Reshaping a Minibinder Against a Peptidyl-Prolyl Isomerase

Our starting design was a minibinder of 63 residues in three helices, set against a peptidyl-prolyl cis-trans isomerase from a Chitinophagaceae bacterium.

Target sequence: MYRKLIFVLFVAVIGTSCLKNNNNNNNSCPYKPTTINISASERAAIDAYIDTNNIEATQDRSGFYYQIITPGTGTDSVTLCSQVQISYKGQLINDSTFDQQNNAVFVLGALIEGWRRGIPKLKKGGEIKLYIPPTLGYGSTDITDQSGKVVIPKNSILKFDVKLTDYTAGN

Starting sequence: MKEKYTKEEIKFAYSELAEQIKEEIKKNPNISKEELKKMKFKFLRHGPYYKEIKKLVVEDLKK

Predicted structure:
Amino acid sequence: MYRKLIFVLFVAVIGTSCLKNNNNNNNSCPYKPTTINISASERAAIDAYIDTNNIEATQDRSGFYYQIITPGTGTDSVTLCSQVQISYKGQLINDSTFDQQNNAVFVLGALIEGWRRGIPKLKKGGEIKLYIPPTLGYGSTDITDQSGKVVIPKNSILKFDVKLTDYTAGN
Amino acid sequence: MKEKYTKEEIKFAYSELAEQIKEEIKKNPNISKEELKKMKFKFLRHGPYYKEIKKLVVEDLKK
């Protein structure tokens, strides 16, 4: 009756006080594609950044830029409900690194829009550079650390190097 | 400003953050309160729900 997802252990011993089962959809992923678009001025700004810096990249129709370094292998698609194992480095346009991790695991739908749209361009073992306009990143919100120091200023274009080491096939 | 993400998505993302935190505590059961706070802020930087989830994290820290 009461079931929790216990993938790591698969030991099903739990009391009845509050679990669900998932024959189909009790733990369904709620993430859906969005219609978020960047403004014309935001598009002009990232276009200018790419052009001024002679960056070799392809523009996605939503306005972010990307360069596939390694496409990866396999046929299954990454979806918003996929768990993705990624190694990444995130930088501001002044090259200041604000985040970096190796082999972190996330659900794609919980990640910023530029990753939601960019990471599915890869297969297993793929690597991509992303150049993300603010609306597809953190928008007009300052991102702070625990002490209140701003680590990502509002309205930042973000740069990411992302390696997709593995993922679950989504529904 | 209107959010393009549903309340269901935000709640699910917050519950995933909570699970990530629990897993990290299992790996480091002697983690200090300050390190735990750093980790919560680090983890909340991954998604577009930062504003909504930060509010929940700050409220939780008051407990």

Every structure and outcome here was a computed prediction, untested by experiment.

The binder's first helix lay along target P30, Y31 and V107, while its second reached target Q101 and Q146. The following loop, carrying binder H46, P48 and Y49, rested against target residues 109 to 112, and the third helix met target T141 to T144. We compared each design with the best one so far, its parent.

1. Carrying H to P at position 46 and Y to F at 49, the binder was predicted to bind far worse than the parent. Binder H46 had hydrogen-bonded to target Y88 and Q101, and binder Y49 to target G109 and R116. Both swaps removed polar groups, but with no reliable pose, neither could be singled out.

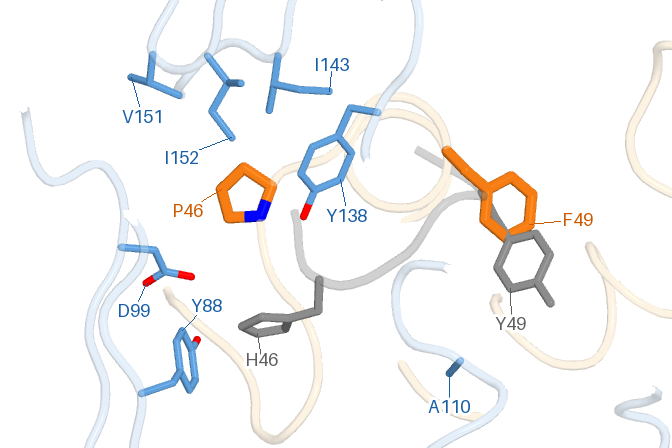
H46P and Y49F are overlaid on the parent's pose near target Y88, D99 and A110, with old side chains gray, new ones orange and target residues blue. The close-ups each come from a single predicted structure, whose polar contacts are dashed; the description keeps to bonds found in a majority of the models.

2. For the variant with E to I at position 9 and G to F at 47, predicted binding deteriorated. Binder E9 had hydrogen-bonded to the target's K32 backbone, while binder G47 only grazed target A110 to I112. Lost polarity or added bulk could have been responsible; the new placement was uncertain.

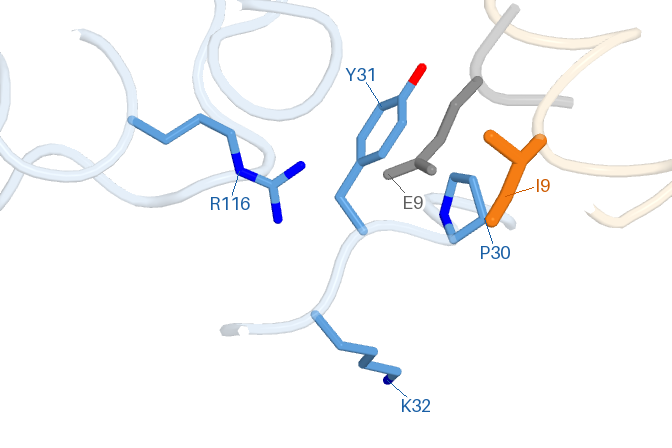
E9I is shown with target P30, Y31 and K32.

3. After K to E at position 42, the binder showed a loss in predicted affinity and no dependable pose. The lysine had rested against target Q101, and a glutamate there may have been repelled by nearby target D99.

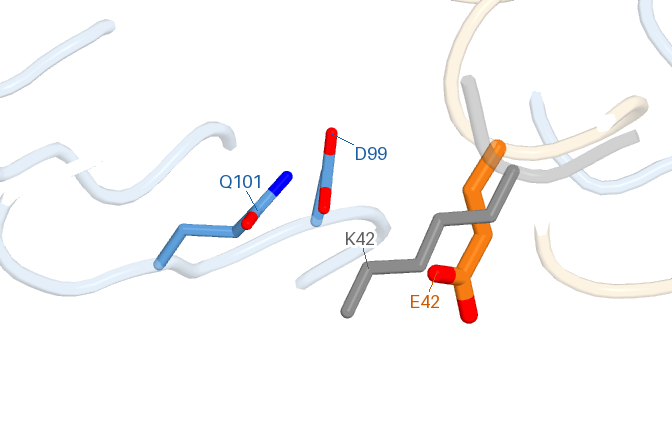
K42E is overlaid on the parent's pose beside target D99 and Q101.

4. Carrying E to I at position 16 and P to R at 48, the binder was predicted to bind better, and became the parent. The pose shifted. Binder I16 kept contact with target V107 but lost the hydrogen bond to target Y31, which now bonded to the binder's backbone at 9 and 13. Where proline had leaned on target L111 and I112, binder R48 made a backbone hydrogen bond with target A110 and a salt bridge with target E113, despite the like charge of target R116 nearby. The swaps shared the credit.

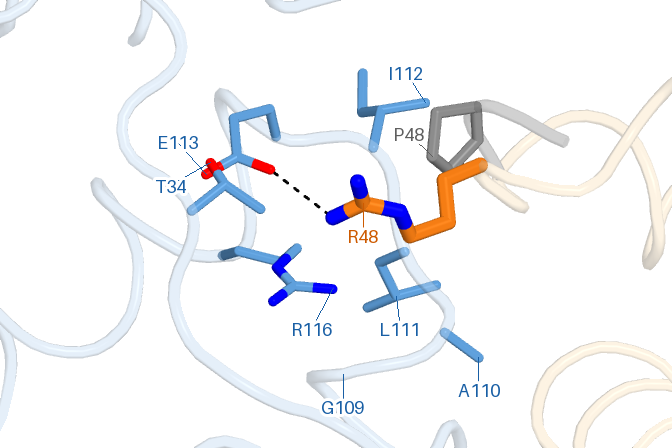
P48R is shown with target A110, E113 and R116.

5. For the variant with Y to M at position 50, predicted binding deteriorated sharply, leaving no trustworthy pose. The tyrosine had lain against target T141 and I143 and hydrogen-bonded to target T144. Methionine offered neither a flat ring nor a hydroxyl, which probably mattered.

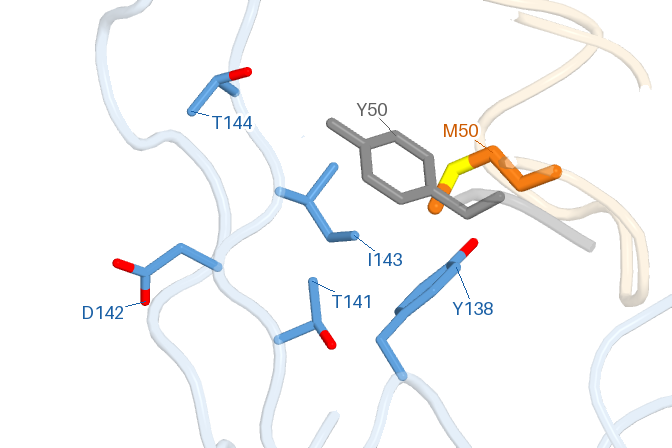
Y50M is shown with target T141, I143 and T144.

6. After R to E at position 48, the binder showed a large loss in predicted affinity and could not be placed reliably. The arginine had paired with target E113, so reversing its charge plausibly turned attraction into repulsion. Neighboring target R116 apparently offered little compensation.

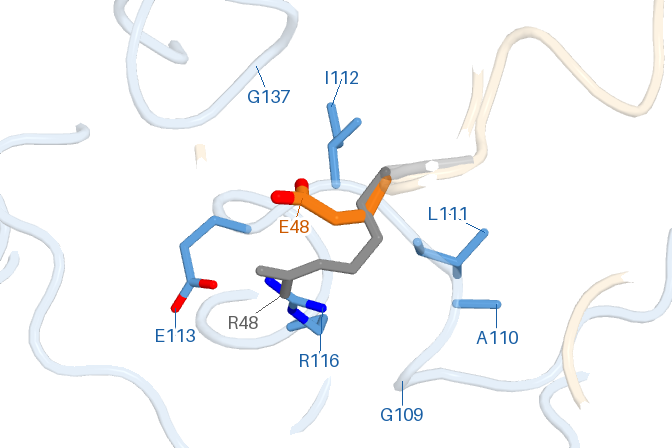
R48E is shown with target E113 and R116.

7. Carrying R to E at position 45, the binder was predicted to bind worse, its pose uncertain. The arginine had stretched along target I143 and V151 and hydrogen-bonded to the target's F98 backbone. Glutamate, shorter and unable to donate that bond, presumably could not stand in.

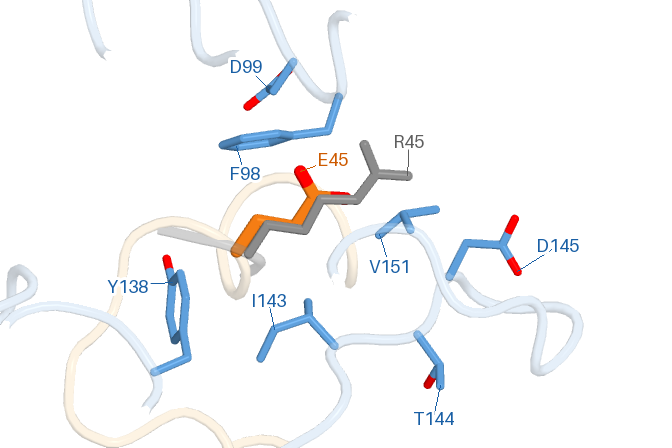
R45E is shown with target F98, D99, I143 and V151.

8. For the variant with Y to W at position 50, predicted binding fell steeply, and no clear pose emerged. Tryptophan was aromatic but, like methionine, lacked the hydroxyl. Tyrosine's shape and its hydrogen bonding to target T144 therefore seemed to matter more than hydrophobic bulk.

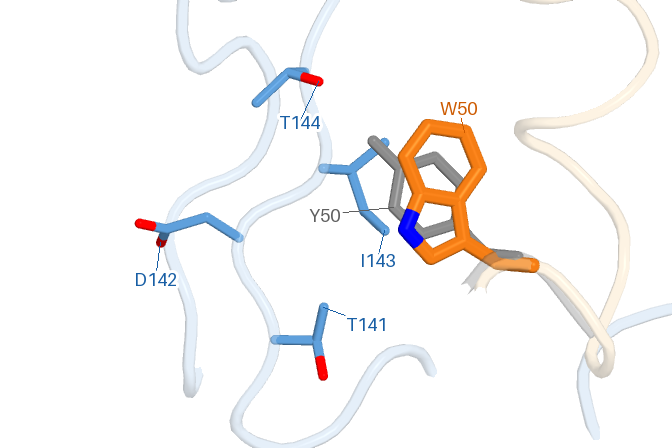
Y50W is shown with target T141, I143 and T144.

9. After H to P at position 46, the binder showed a gain in predicted affinity, and we carried it forward. Histidine's hydrogen bonds, by now to target Y88 and D99, disappeared. Proline nestled against target F106, L111 and W115, a nonpolar patch suited to its ring, and kept the backbone bond with target I112. Binder R45 also gained a salt bridge with target D99. In hindsight, design 1 may have suffered from its swap at 49, although its parent also differed.

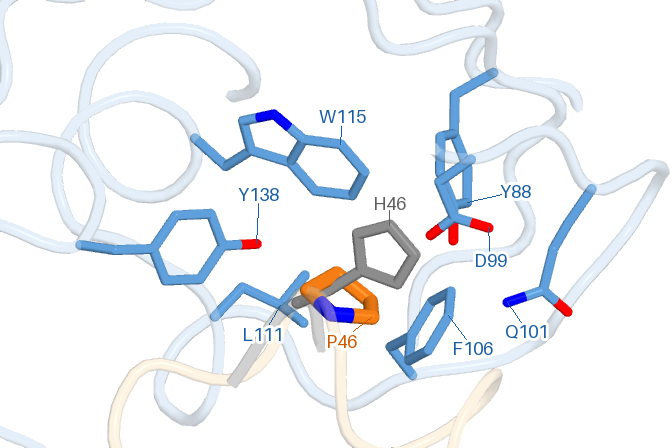
H46P is shown with target Y88, F106, L111 and W115.

10. Carrying K to S at position 42 and R to P at 48, the binder was predicted to bind far worse, without a credible pose. Binder K42 had hydrogen-bonded to target Q100 and Q101. Restoring proline at 48 removed both the charge facing target E113 and the backbone NH, though either swap could have caused the drop.

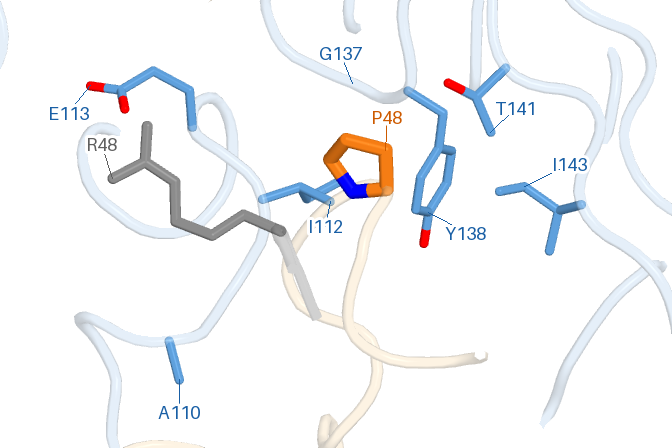
R48P is overlaid on the parent's pose near target A110, I112 and E113.

11. For the variant with G to S at position 47, predicted binding improved, making this the parent. Glycine had only brushed the target, whereas serine hydrogen-bonded to the backbone of target A110. It seemed small enough to fit while supplying a useful polar group.

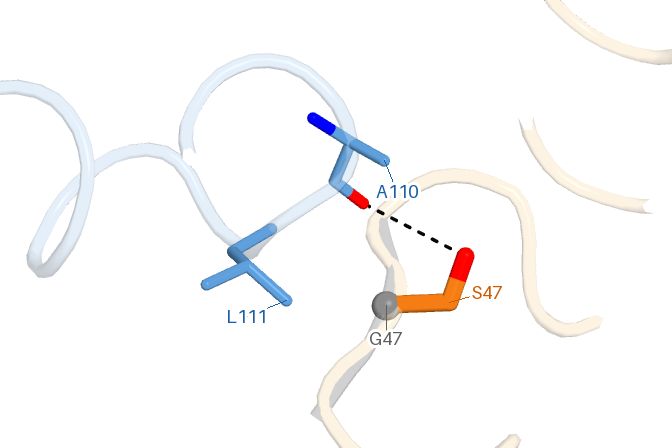
G47S is shown with target A110 and L111.

12. After K to Y at position 37 and F to S at 43, the binder showed a large loss in predicted affinity. Binder Y37 did not keep lysine's contact with target Q146, and binder K38 and F41 lost contacts at target Q146 and D145, respectively. Binder S43 did lie against target Q101, which phenylalanine had only skimmed. The second helix's grip may have loosened, through either swap or both.

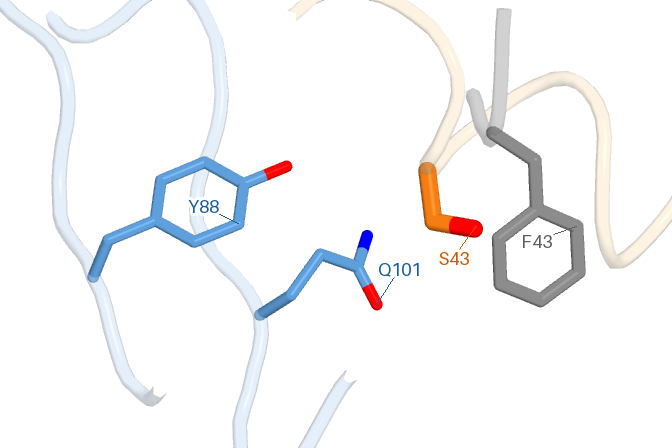
F43S is shown with target Y88 and Q101.

13. Carrying R to P at position 45, the binder was predicted to bind far worse, and its position was unresolved. Proline could reproduce neither arginine's salt bridge with target D99 nor its reach along target I143 and V151. It may also have distorted the helix end.

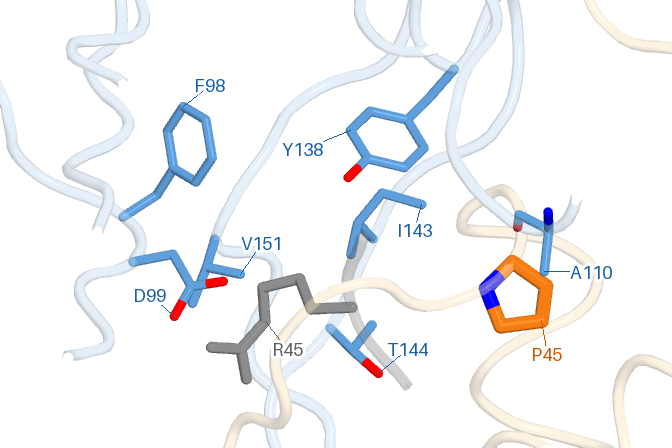
R45P is overlaid on the parent's pose near target D99, I143 and V151.

14. For the variant with F to K at position 12, predicted binding deteriorated greatly, with no settled pose. The phenylalanine had covered target S28, P30 and Y31. Proline and tyrosine rings make good partners for an aromatic side chain, and a flexible, charged lysine was probably a poor substitute.

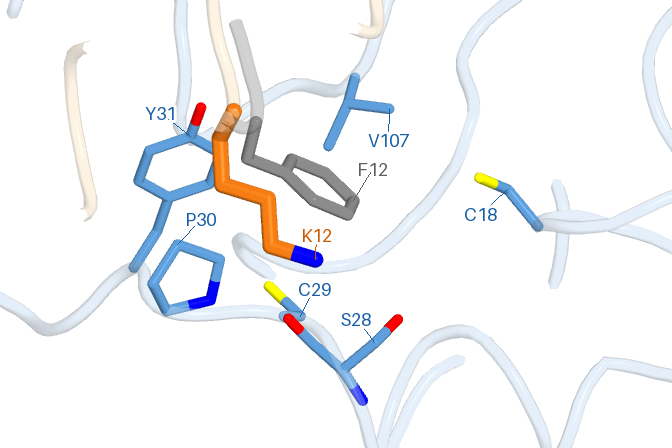
F12K is overlaid on the parent's pose near target S28, P30 and Y31.

15. After Y to W at position 50, now in the current parent, the binder again showed a large loss in predicted affinity and no reliable pose. Tyrosine's contacts with target T141, I143 and T144 had stayed the same, and the intervening loop changes apparently did nothing to accommodate tryptophan.

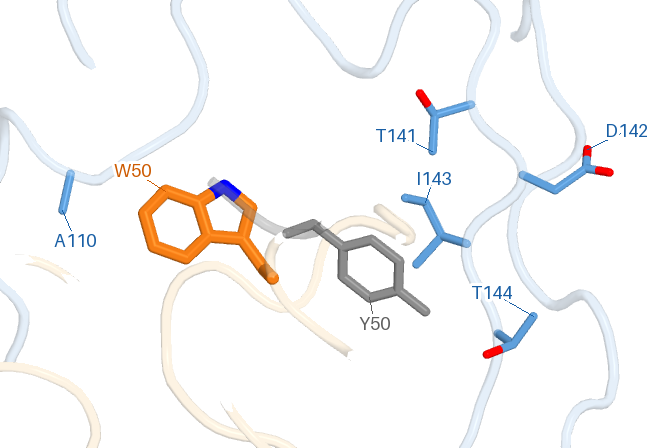
Y50W is overlaid on the parent's pose near target T141, I143 and T144.

16. Carrying E to M at position 9 and E to K at 23, the binder was predicted to bind far worse. Binder M9 preserved glutamate's contacts with target P30 and Y31. Binder K23 lost glutamate's contact with target F10 and V13, and binder P46 slipped off target L111. These changes did not clearly explain so large a drop.

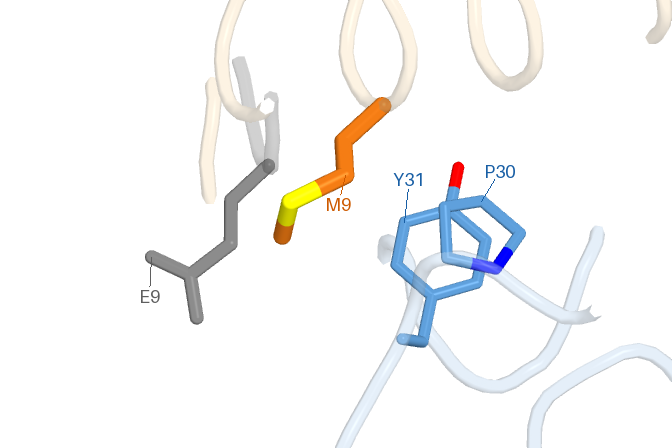
E9M is shown with target P30 and Y31.

17. For the variant with F to A at position 41, predicted binding deteriorated markedly. The ring had lain against target D145 and Q146, where alanine kept no lasting contact, and binder P46 again left target L111. The large side chain probably helped seat both the helix and the following loop.

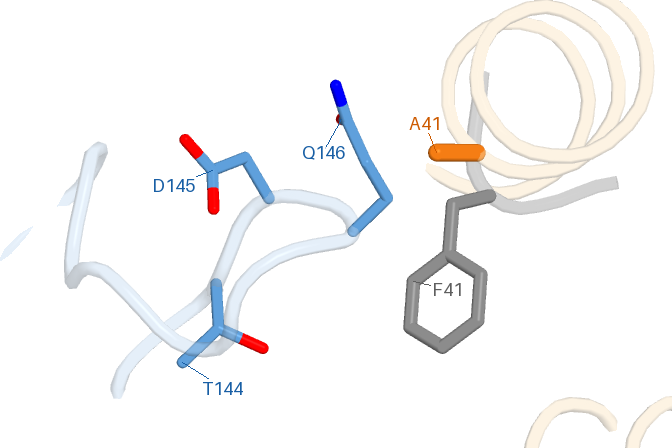
F41A is shown with target T144, D145 and Q146.

18. After R to N at position 45, the binder showed a large loss in predicted affinity, and its placement was unclear. Asparagine was polar but, like glutamate and proline, lacked the length and positive charge that seemed to let arginine span target I143, V151 and D99.

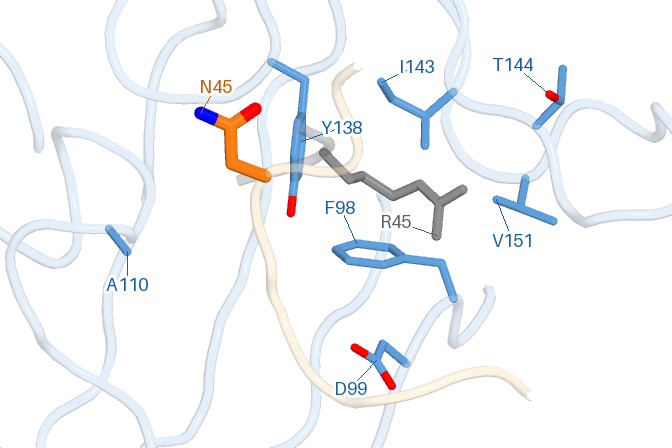
R45N is overlaid on the parent's pose near target D99, I143 and V151.

The best overall was design 11, which combined E to I at position 16, H to P at 46, G to S at 47 and P to R at 48. It had a confidently modelled interface and was predicted to bind far better than the starting design.

Final sequence: MKEKYTKEEIKFAYSILAEQIKEEIKKNPNISKEELKKMKFKFLRPSRYYKEIKKLVVEDLKK

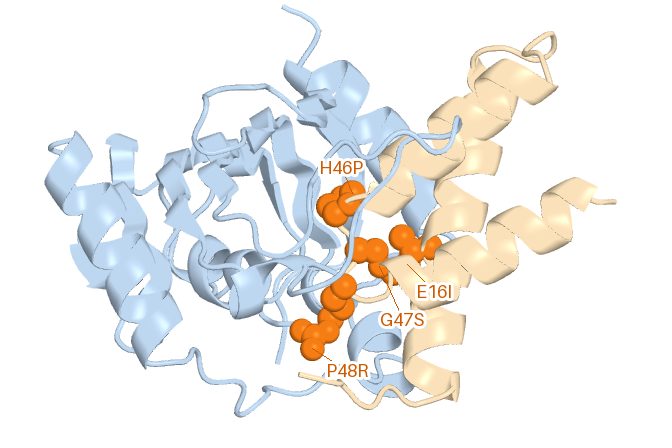
The final complex has the target in pale blue, the binder in pale orange and the side chains changed from the start as orange spheres.

So what did this target want? The predictions favored a closely fitted binder loop: proline at 46 against target F106, L111 and W115, a small hydrogen-bonding residue at 47 for the target's A110 backbone, and arginine at 48 facing target E113. Around it, they favored a long, positive side chain at binder 45 near target D99, tyrosine specifically at binder 50 for target T144, and aromatic rings at binder 12 and 41, against target P30 and Y31 and target D145 and Q146, respectively. Isoleucine at binder 16 and tyrosine at 49 belonged to the best design, but were never tested alone.

The predictions disfavored negative charge at binder 42, 45 or 48, a shorter side chain at 45, alanine at 41, lysine at 12, and replacing tyrosine at 50 with methionine or even another large aromatic.